The target is a GCN5-related N-acetyl-transferase family protein from Sphingobium.

Target sequence: MDELQNVRDNEGEGRYELEGEGGTAIATYDRRDGALVFTHTQVPKALEGQGIASRLIAGALADVREKGLKVVPLCGFVAGYLDRHPEDQDLLALDAPG

Starting nanobody, numbered sequentially along the chain: EVQLVESGGGLVQAGESLRLSCAASGSLANVHEVGWYRQPPGKQREGVAAIFRYDFPFYAESVKGRFAISKANAKNTVYLQMNSLRPEDTAVYYCKVWDYRGVYWGQGTQVTVSS

Predicted structure:
Amino acid sequence: MDELQNVRDNEGEGRYELEGEGGTAIATYDRRDGALVFTHTQVPKALEGQGIASRLIAGALADVREKGLKVVPLCGFVAGYLDRHPEDQDLLALDAPG
Amino acid sequence: EVQLVESGGGLVQAGESLRLSCAASGSLANVHEVGWYRQPPGKQREGVAAIFRYDFPFYAESVKGRFAISKANAKNTVYLQMNSLRPEDTAVYYCKVWDYRGVYWGQGTQVTVSS
């Protein structure tokens, strides 16, 4: 089962979504000049303890990479995920246009 | 408006260390980002190290393990410890703060690493 393919980009609401039993985990973002600014991650109580936030963020970052975008981690879940996953840190928007 | 003043740059030999400081005129406690960027000769400005809102430090791949960013909120100051310097680290180093009012840059401090 490929859980990364179940993470979808809801562009109309500005968020990535991952559906599970008992709810949908979301990671909300704003767009900024070739980057997505992640501001909030919400996991329904029914899905807590199942690693769903990590799967949501992994799928979101895979989609960001596919789209050629960068990430600004203003959300604790995304920042924590990137801290634990150095292989994804190339996505950080450290190359600010000047 | 946040004013940023960098210091600590200079001329050093390869393998030596420098510590950069950036004094901010306002609080760094709840900013979106505070960090260090650099512009090498003839190249675009690039990110070096940053601390985002939840105090996670992140580094460019080229400086991981050699550079360390830290923030002293009581002093409104951000630091960049640069160890094992290489000639390719030669650049003007800029302090950046991004908060709810916008993005602010310092005027830069030159770091030159000779072989």

All structures and effects described here come from computational prediction, and none has been confirmed by experiment.

## Trial 1: F56S

F56S, in the binder's CDR2, is expected to reduce affinity. The phenylalanine lies against target residues A79, G80 and D83, in a helical region, whereas the serine variant cannot be placed reliably. A small polar side chain probably leaves too much of this surface uncovered. The starting design remains the incumbent.

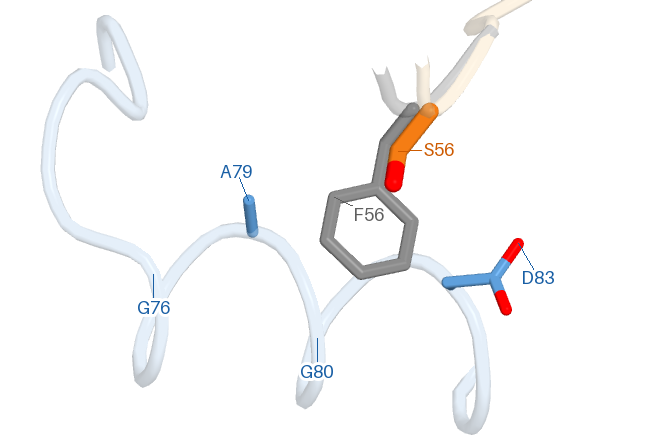
F56S is overlaid on the earlier pose near target G76, A79, G80 and D83, with the old side chain gray, the new one orange and target residues blue. Each close-up shows one of several predicted models, with close polar atoms joined by dashes; only those that persist from model to model count as bonds in the text.

## Trial 2: F58K/Y59H

With F58K/Y59H in CDR2, the modelled interface improves. Binder F58 packs against target L82, Q89 and L92. The lysine instead lies along L92 and L94 and hydrogen-bonds to the backbone of D90, a role suited to its long hydrocarbon stem and polar tip. Binder position 59 only grazes target L94, before and after.

Nearby, binder F52 gains target L92 and binder Y54 gains A79, while framework residue Y37 loses L94. Neither mutation is tested alone, so they share the credit and both enter the incumbent.

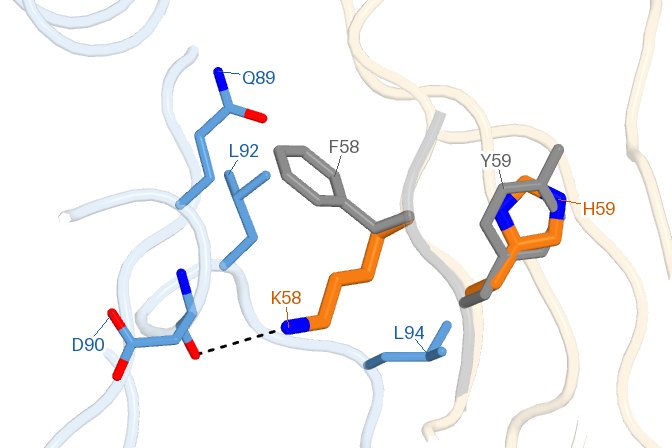
F58K/Y59H is shown in the new pose with target Q89, D90, L92 and L94.

## Trial 3: F52Y/Y54H/K58P

F52Y/Y54H/K58P is predicted to destabilize the complex severely, and no dependable pose emerges. In the incumbent, binder F52 covers target V72, P73 and L92, while binder Y54 spans L74, C75, G76 and A79 and hydrogen-bonds to the G76 backbone. The mutations bring a hydroxyl to a nonpolar patch, shorten the ring at 54 and remove the lysine's hydrogen-bonding tip. Any of these could be responsible.

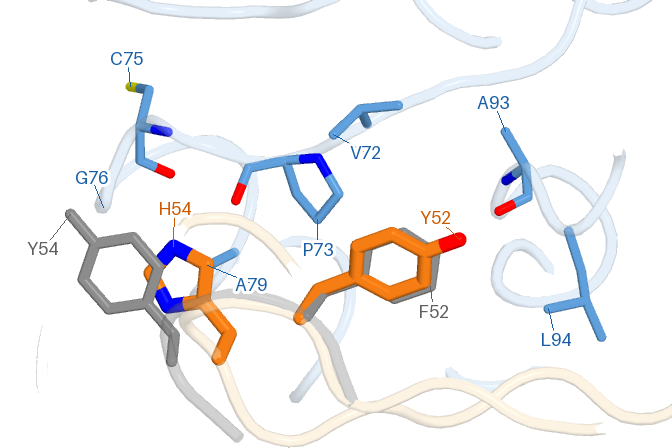
F52Y and Y54H are overlaid on the earlier pose beside target V72, P73, C75, G76 and A79.

## Trial 4: Y54P/F56R

Computed binding goes down sharply with Y54P/F56R, and the variant's position on the target is uncertain. Proline cannot reproduce the reach of binder Y54 and may distort CDR2. Arginine brings a charge to where binder F56 now meets target A79, L82, D83 and L92. D83 might seem a natural partner, but the rest of that patch is hydrophobic. The two effects cannot be separated.

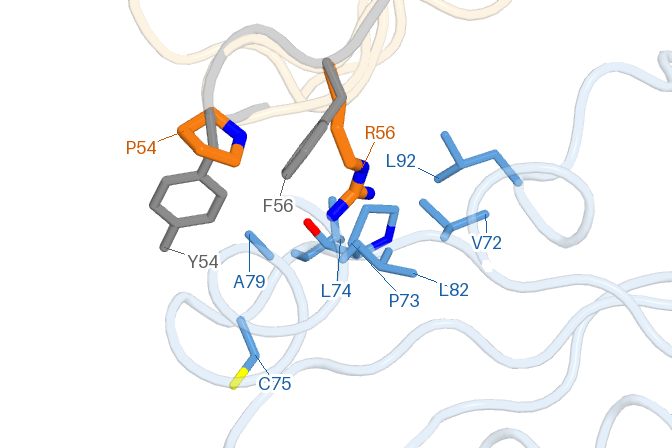
Y54P/F56R is overlaid on the earlier pose near target L74, C75, A79, L82 and L92.

## Trial 5: A50G/F52W/R53I

A50G/F52W/R53I is computed to be highly unfavorable. In the incumbent's CDR2, A50 brushes target L94, F52 rests on V72, P73 and L92, and R53 lies against L74. The new contacts cannot be read with confidence. Glycine may loosen the backbone, tryptophan may crowd its site, or isoleucine may be a poor substitute for the long, flexible arginine.

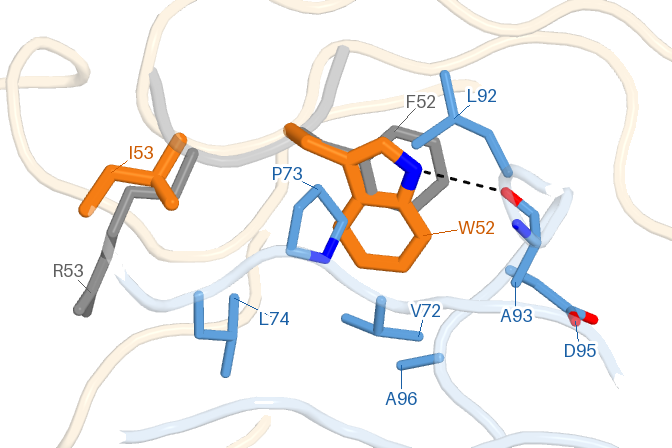
F52W and R53I are shown with target V72, P73, L74 and L92.

## Trial 6: H32V/A50W

The modelled interface deteriorates greatly with H32V/A50W, leaving no credible docking arrangement. Binder H32, in CDR1, packs against target L74, and valine may be too short to do the same. Binder A50 makes only slight contact with target L94, but that need not mean there is room for tryptophan. Either change could account for the loss.

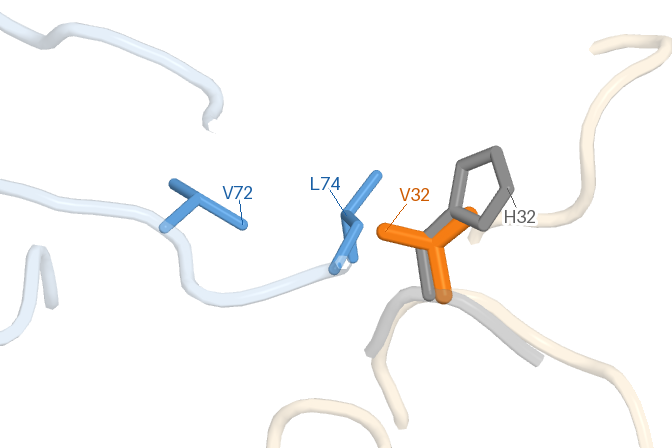
H32V is overlaid on the earlier pose beside target V72 and L74.

## Trial 7: F52V/R53V

F52V/R53V is expected to reduce affinity substantially, and the binder's placement becomes doubtful. Valine is hydrophobic, like the target surface of V72, P73, L74 and L92 that these two residues cover. It is also short and branches next to the backbone, so the pair may lack the necessary reach or alter the shape of CDR2.

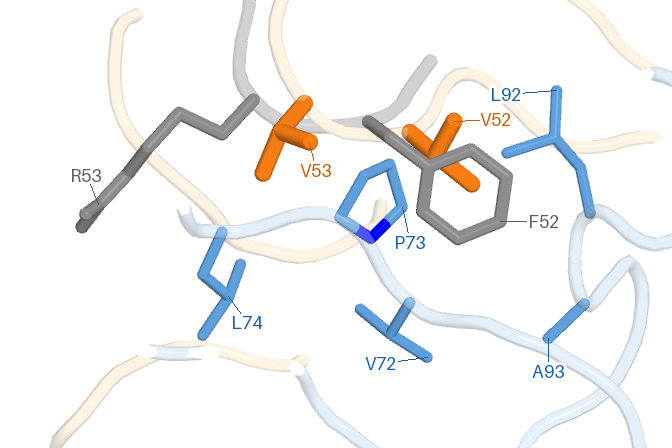
F52V/R53V is shown with target V72, P73, L74, L92 and A93.

## Trial 8: F52N

F52N alone is predicted to destabilize the complex markedly. The phenylalanine's contacts with target V72, P73 and L92 give way to an unresolved pose. Those nonpolar side chains offer an amide nothing to hydrogen-bond with, which suggests that binder position 52 needs a hydrophobic residue.

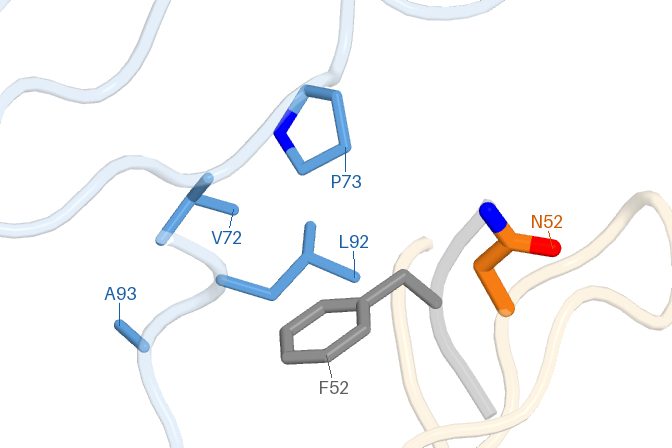
F52N is overlaid on the earlier pose near target V72, P73, L92 and A93.

## Trial 9: V103T

Computed binding is essentially unchanged by V103T, in CDR3. The valine has no consistent contact with the target, and the similarly shaped threonine just skims the target's terminal G98. The position appears peripheral, and the incumbent keeps its valine.

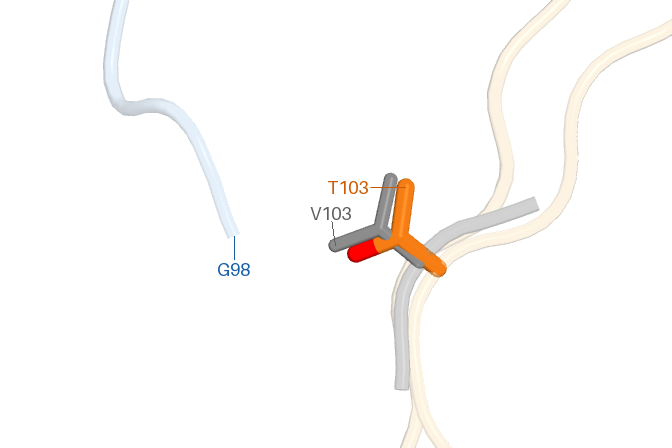
V103T is shown beside target G98.

## Trial 10: R53D/Y54H/K58V

R53D/Y54H/K58V is computed to be very unfavorable, and no trustworthy pose is found. Aspartate puts a short, negatively charged side chain where binder R53 packs on target L74. Histidine may fall short of the tyrosine's hydrogen bond to the target's G76 backbone, and valine cannot make the lysine's bond to the D90 backbone. The individual costs remain unknown.

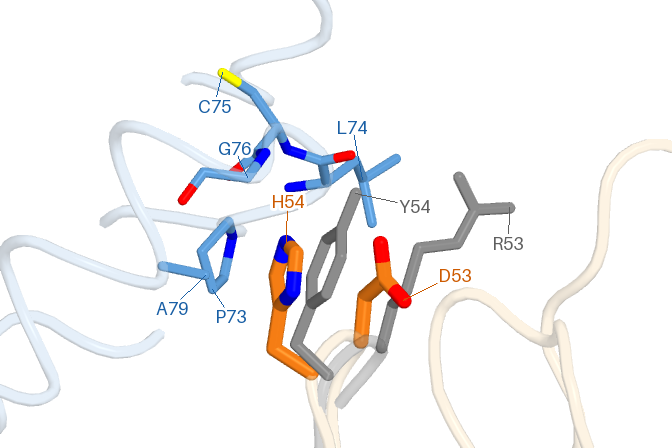
R53D and Y54H are overlaid on the earlier pose with target P73, L74, C75, G76 and A79.

## Trial 11: F56I

F56I is expected to enhance affinity and is carried into the incumbent. Where the phenylalanine touches target A79, L82, D83 and L92, the isoleucine keeps only A79, although binder Y37 regains target L94. This smaller footprint does not readily explain the gain. Taken with F56S, the result suggests that position 56 benefits from hydrophobic bulk but need not be aromatic.

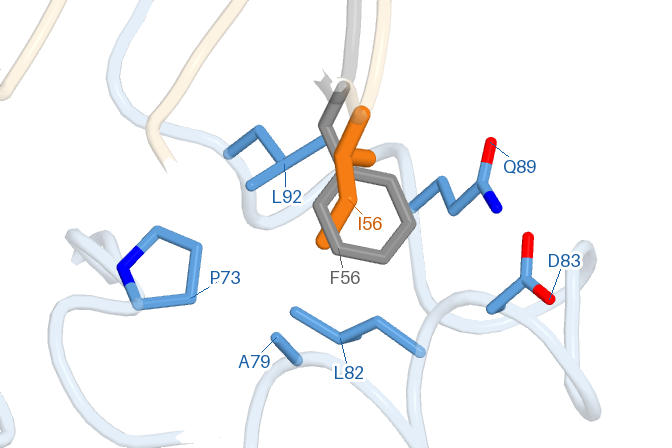
F56I is shown with target A79, L82, D83 and L92.

## Trial 12: E33M

With E33M in CDR1, computed binding goes up, and the mutation is kept. The glutamate makes no persistent target contact, while methionine lightly touches A93, L94 and A96 in the target's C-terminal loop. In the binder's CDR3, K96 gains a hydrogen bond to the backbone of target P97 and W98 packs against that proline, though binder Y37 again loses target L94.

A flexible, uncharged side chain may let this largely nonpolar loop settle closer. Removing a negative charge near target D95 could also help.

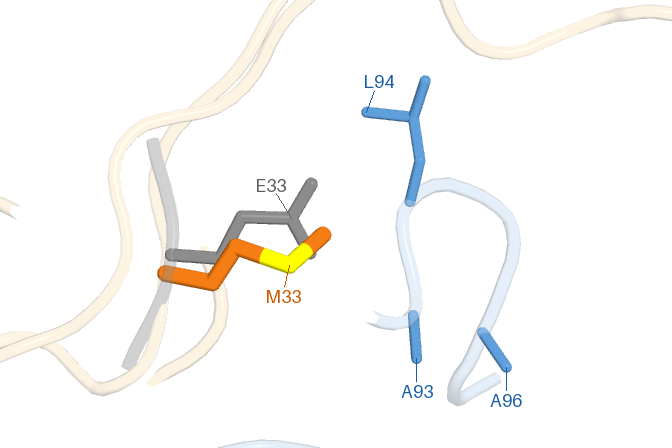
E33M is shown with target A93, L94 and A96.

## Trial 13: F52L/I56F/V103T

F52L/I56F/V103T is predicted to stabilize the complex and becomes the incumbent. At binder position 52, leucine retains target V72 and L92 but gives up P73 and A93. The restored F56 extends from target A79 onto P73, L82, D83, Q89 and L92, while binder T103 makes no lasting contact.

Binder M33 now packs on target A93 and D95, and binder Y37 also meets D95. Hydrogen bonds from binder K58 and K96 to the backbones of target Q89 and P97, respectively, are lost. The smaller residue at 52 may leave room for the ring at 56, but this trial cannot apportion the gain.

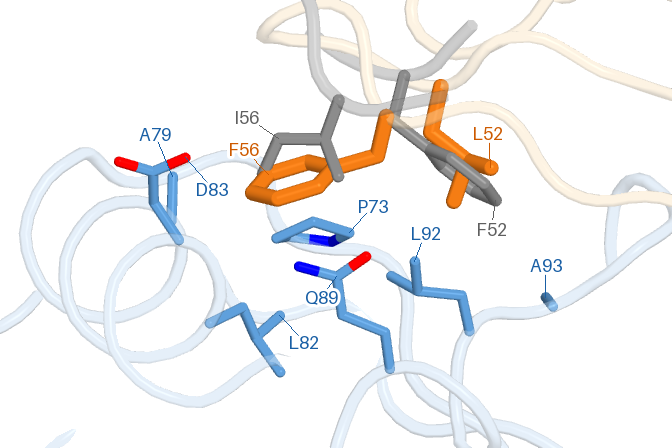
F52L and I56F are shown with target P73, A79, L82, D83, Q89, L92 and A93.

## Trial 14: Y54I

Y54I causes a large deterioration in the modelled interface, with no well-defined pose remaining. Binder Y54 lies across target P73, L74, C75, G76 and A79, and bonds to the G76 backbone, presumably through its hydroxyl. Isoleucine has neither the flat ring nor the hydroxyl, so hydrophobic character alone seems insufficient here.

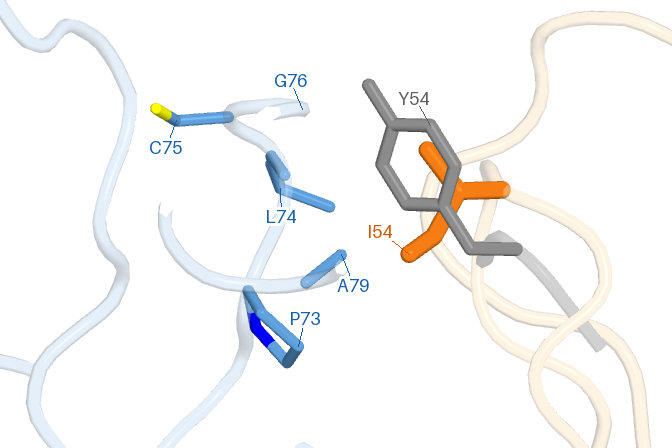
Y54I is shown with target P73, L74, C75, G76 and A79.

## Trial 15: L52F

The reversion L52F is computed to be unfavorable. Phenylalanine adds target P73 and A93 to the leucine's contacts with V72 and L92, and the backbone of binder G47 gains a hydrogen bond to target D95. However, binder M33 loses its packing on target A93, L94 and D95.

The larger ring may hold the target's C-terminal loop away from the methionine. Because only position 52 changes, this trial isolates an advantage for leucine in the present background, and L52 stays.

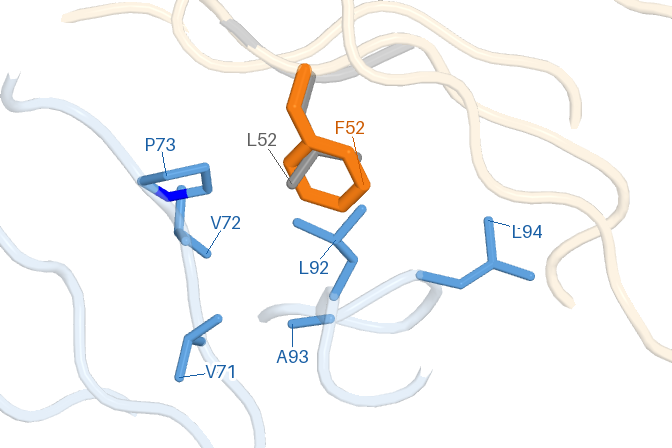
L52F is shown with target V72, P73, L92, A93 and L94.

## Trial 16: R53L

R53L is expected to reduce affinity greatly. Leucine packs on target L74 just as arginine does, and the only contact lost is between binder Y54 and target P73. That hardly explains so large an effect. Arginine may support the conformation of CDR2, or its positive charge may suit this acidic target. Either reading would fit the earlier losses in variants carrying isoleucine, valine or aspartate here.

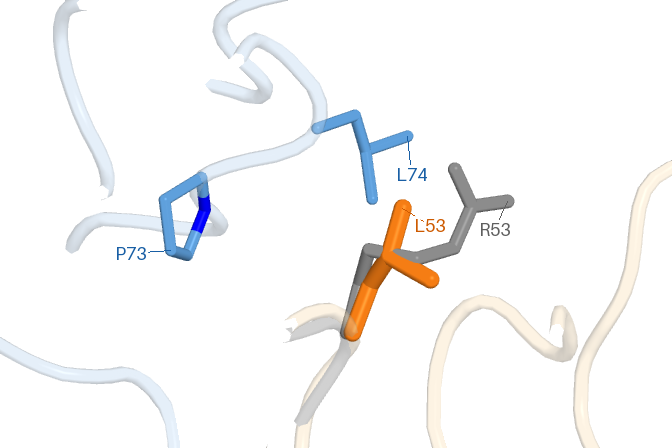
R53L is shown beside target P73 and L74.

## Trial 17: Y54M

Computed binding goes down steeply with Y54M, and the complex has no convincing geometry. Methionine is longer and more adaptable than isoleucine, yet it too fails to replace binder Y54 against target P73 through G76 and A79. Both single mutations point to a need for the ring, its hydrogen bond to the G76 backbone, or both.

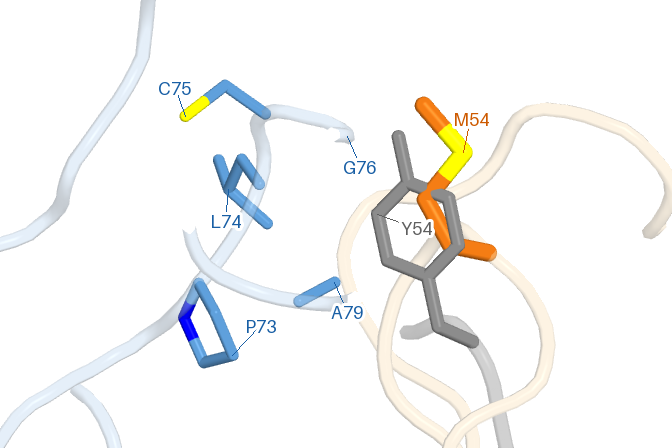
Y54M is shown with target P73, L74, C75, G76 and A79.

## Trial 18: L52N/K58A/W98L

L52N/K58A/W98L is predicted to destabilize the complex strongly, and the binding mode is left undetermined. Asparagine again faces the nonpolar target residues V72 and L92. Alanine removes binder K58's possible repulsion with target K70, but also its packing on L92 and L94 and its hydrogen bonds to the D90 and L92 backbones. In CDR3, leucine offers less surface than W98 spreads over target V37, V72, A96 and P97. Given trial 8, the asparagine alone might be enough to cause the loss.

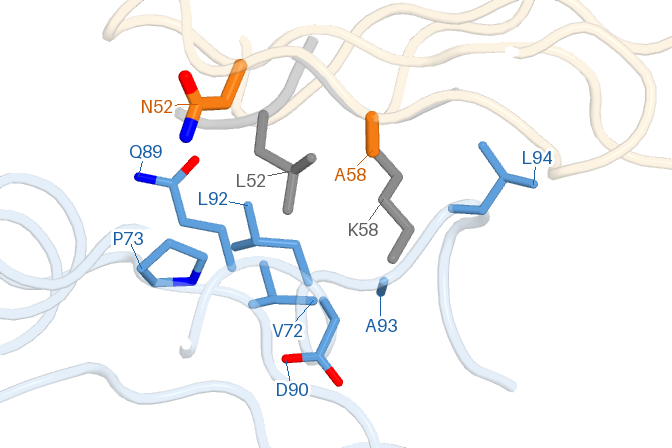
L52N and K58A are overlaid on the earlier pose near target V72, D90, L92 and L94.

## Trial 19: M33R/L52W

M33R/L52W is computed to be strongly unfavorable. Binder R33 forms a salt bridge with target D95 and a hydrogen bond to the L94 backbone, but lacks the methionine's packing on A93 and L94. Binder W52 keeps target V72, loses L92, and spreads onto P73, A93, D95 and A96, hydrogen-bonding to the A93 backbone.

Meanwhile, binder Y37 loses its hydrogen bond to the backbone of target L94, and binder Y54 and F56 both lose target P73. The bulky pair probably makes its new contacts at the expense of its neighbors' fit, although neither mutation can be blamed alone.

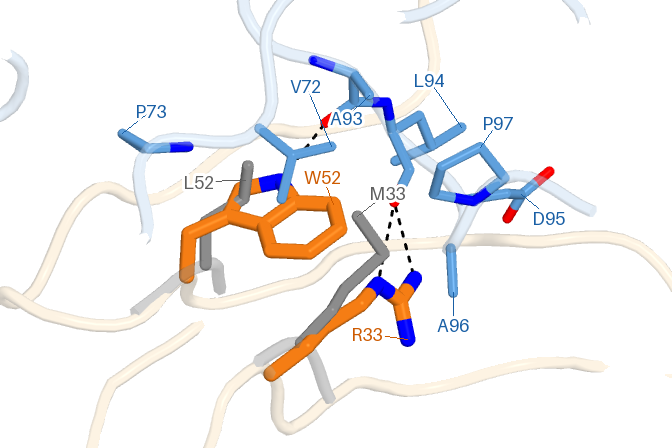
M33R/L52W is shown with target V72, P73, A93, L94, D95 and A96.

## The final design

The best design is the incumbent from trial 13, which differs from the start by E33M/F52L/F58K/Y59H/V103T. Its modelled interface is confidently placed and greatly improved over that of the starting nanobody.

Final sequence: EVQLVESGGGLVQAGESLRLSCAASGSLANVHMVGWYRQPPGKQREGVAAILRYDFPKHAESVKGRFAISKANAKNTVYLQMNSLRPEDTAVYYCKVWDYRGTYWGQGTQVTVSS

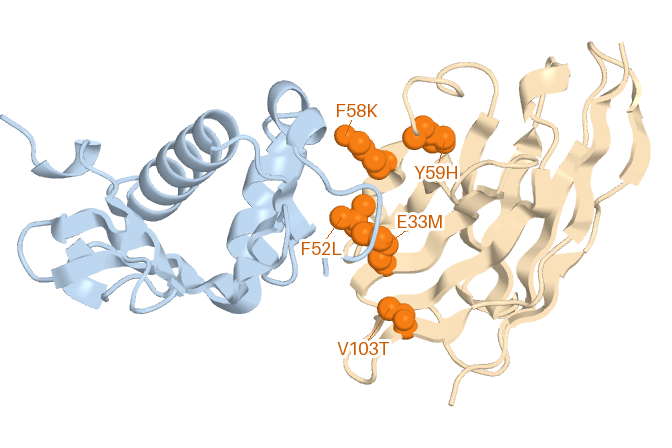
The final complex is shown with the target pale blue, the binder pale orange and side chains that differ from the start as orange spheres.

The predictions favor a binder whose CDR2 carries most of the interface. They call for tyrosine at 54, lying over target P73 through G76 and A79 and bonding to the G76 backbone, and for arginine at 53 beside target L74. Binder position 52 suits a medium-sized hydrophobic residue against target V72 and L92, with leucine ahead of phenylalanine in the final background. Position 56 suits isoleucine or phenylalanine against the helix bearing target A79, apparently depending on its neighbors. Lysine at 58, introduced together with H59, combines packing on target L92 and L94 with hydrogen bonds to the target's backbone.

The target's C-terminal loop is the other main surface, and the predictions favor methionine over glutamate at binder position 33 to meet it. Binder Y37 hydrogen-bonds to the backbone of target L94, binder K96 pairs with D95, and binder W98 bridges the strand residues V37 and V72 to the loop's A96 and P97. None of these three is tested alone.

The changes to avoid, on this computed evidence, are small polar residues at binder positions 52 and 56, aliphatic replacements for R53 or Y54, and added bulk at 52 that wins contacts for itself while disrupting those around it.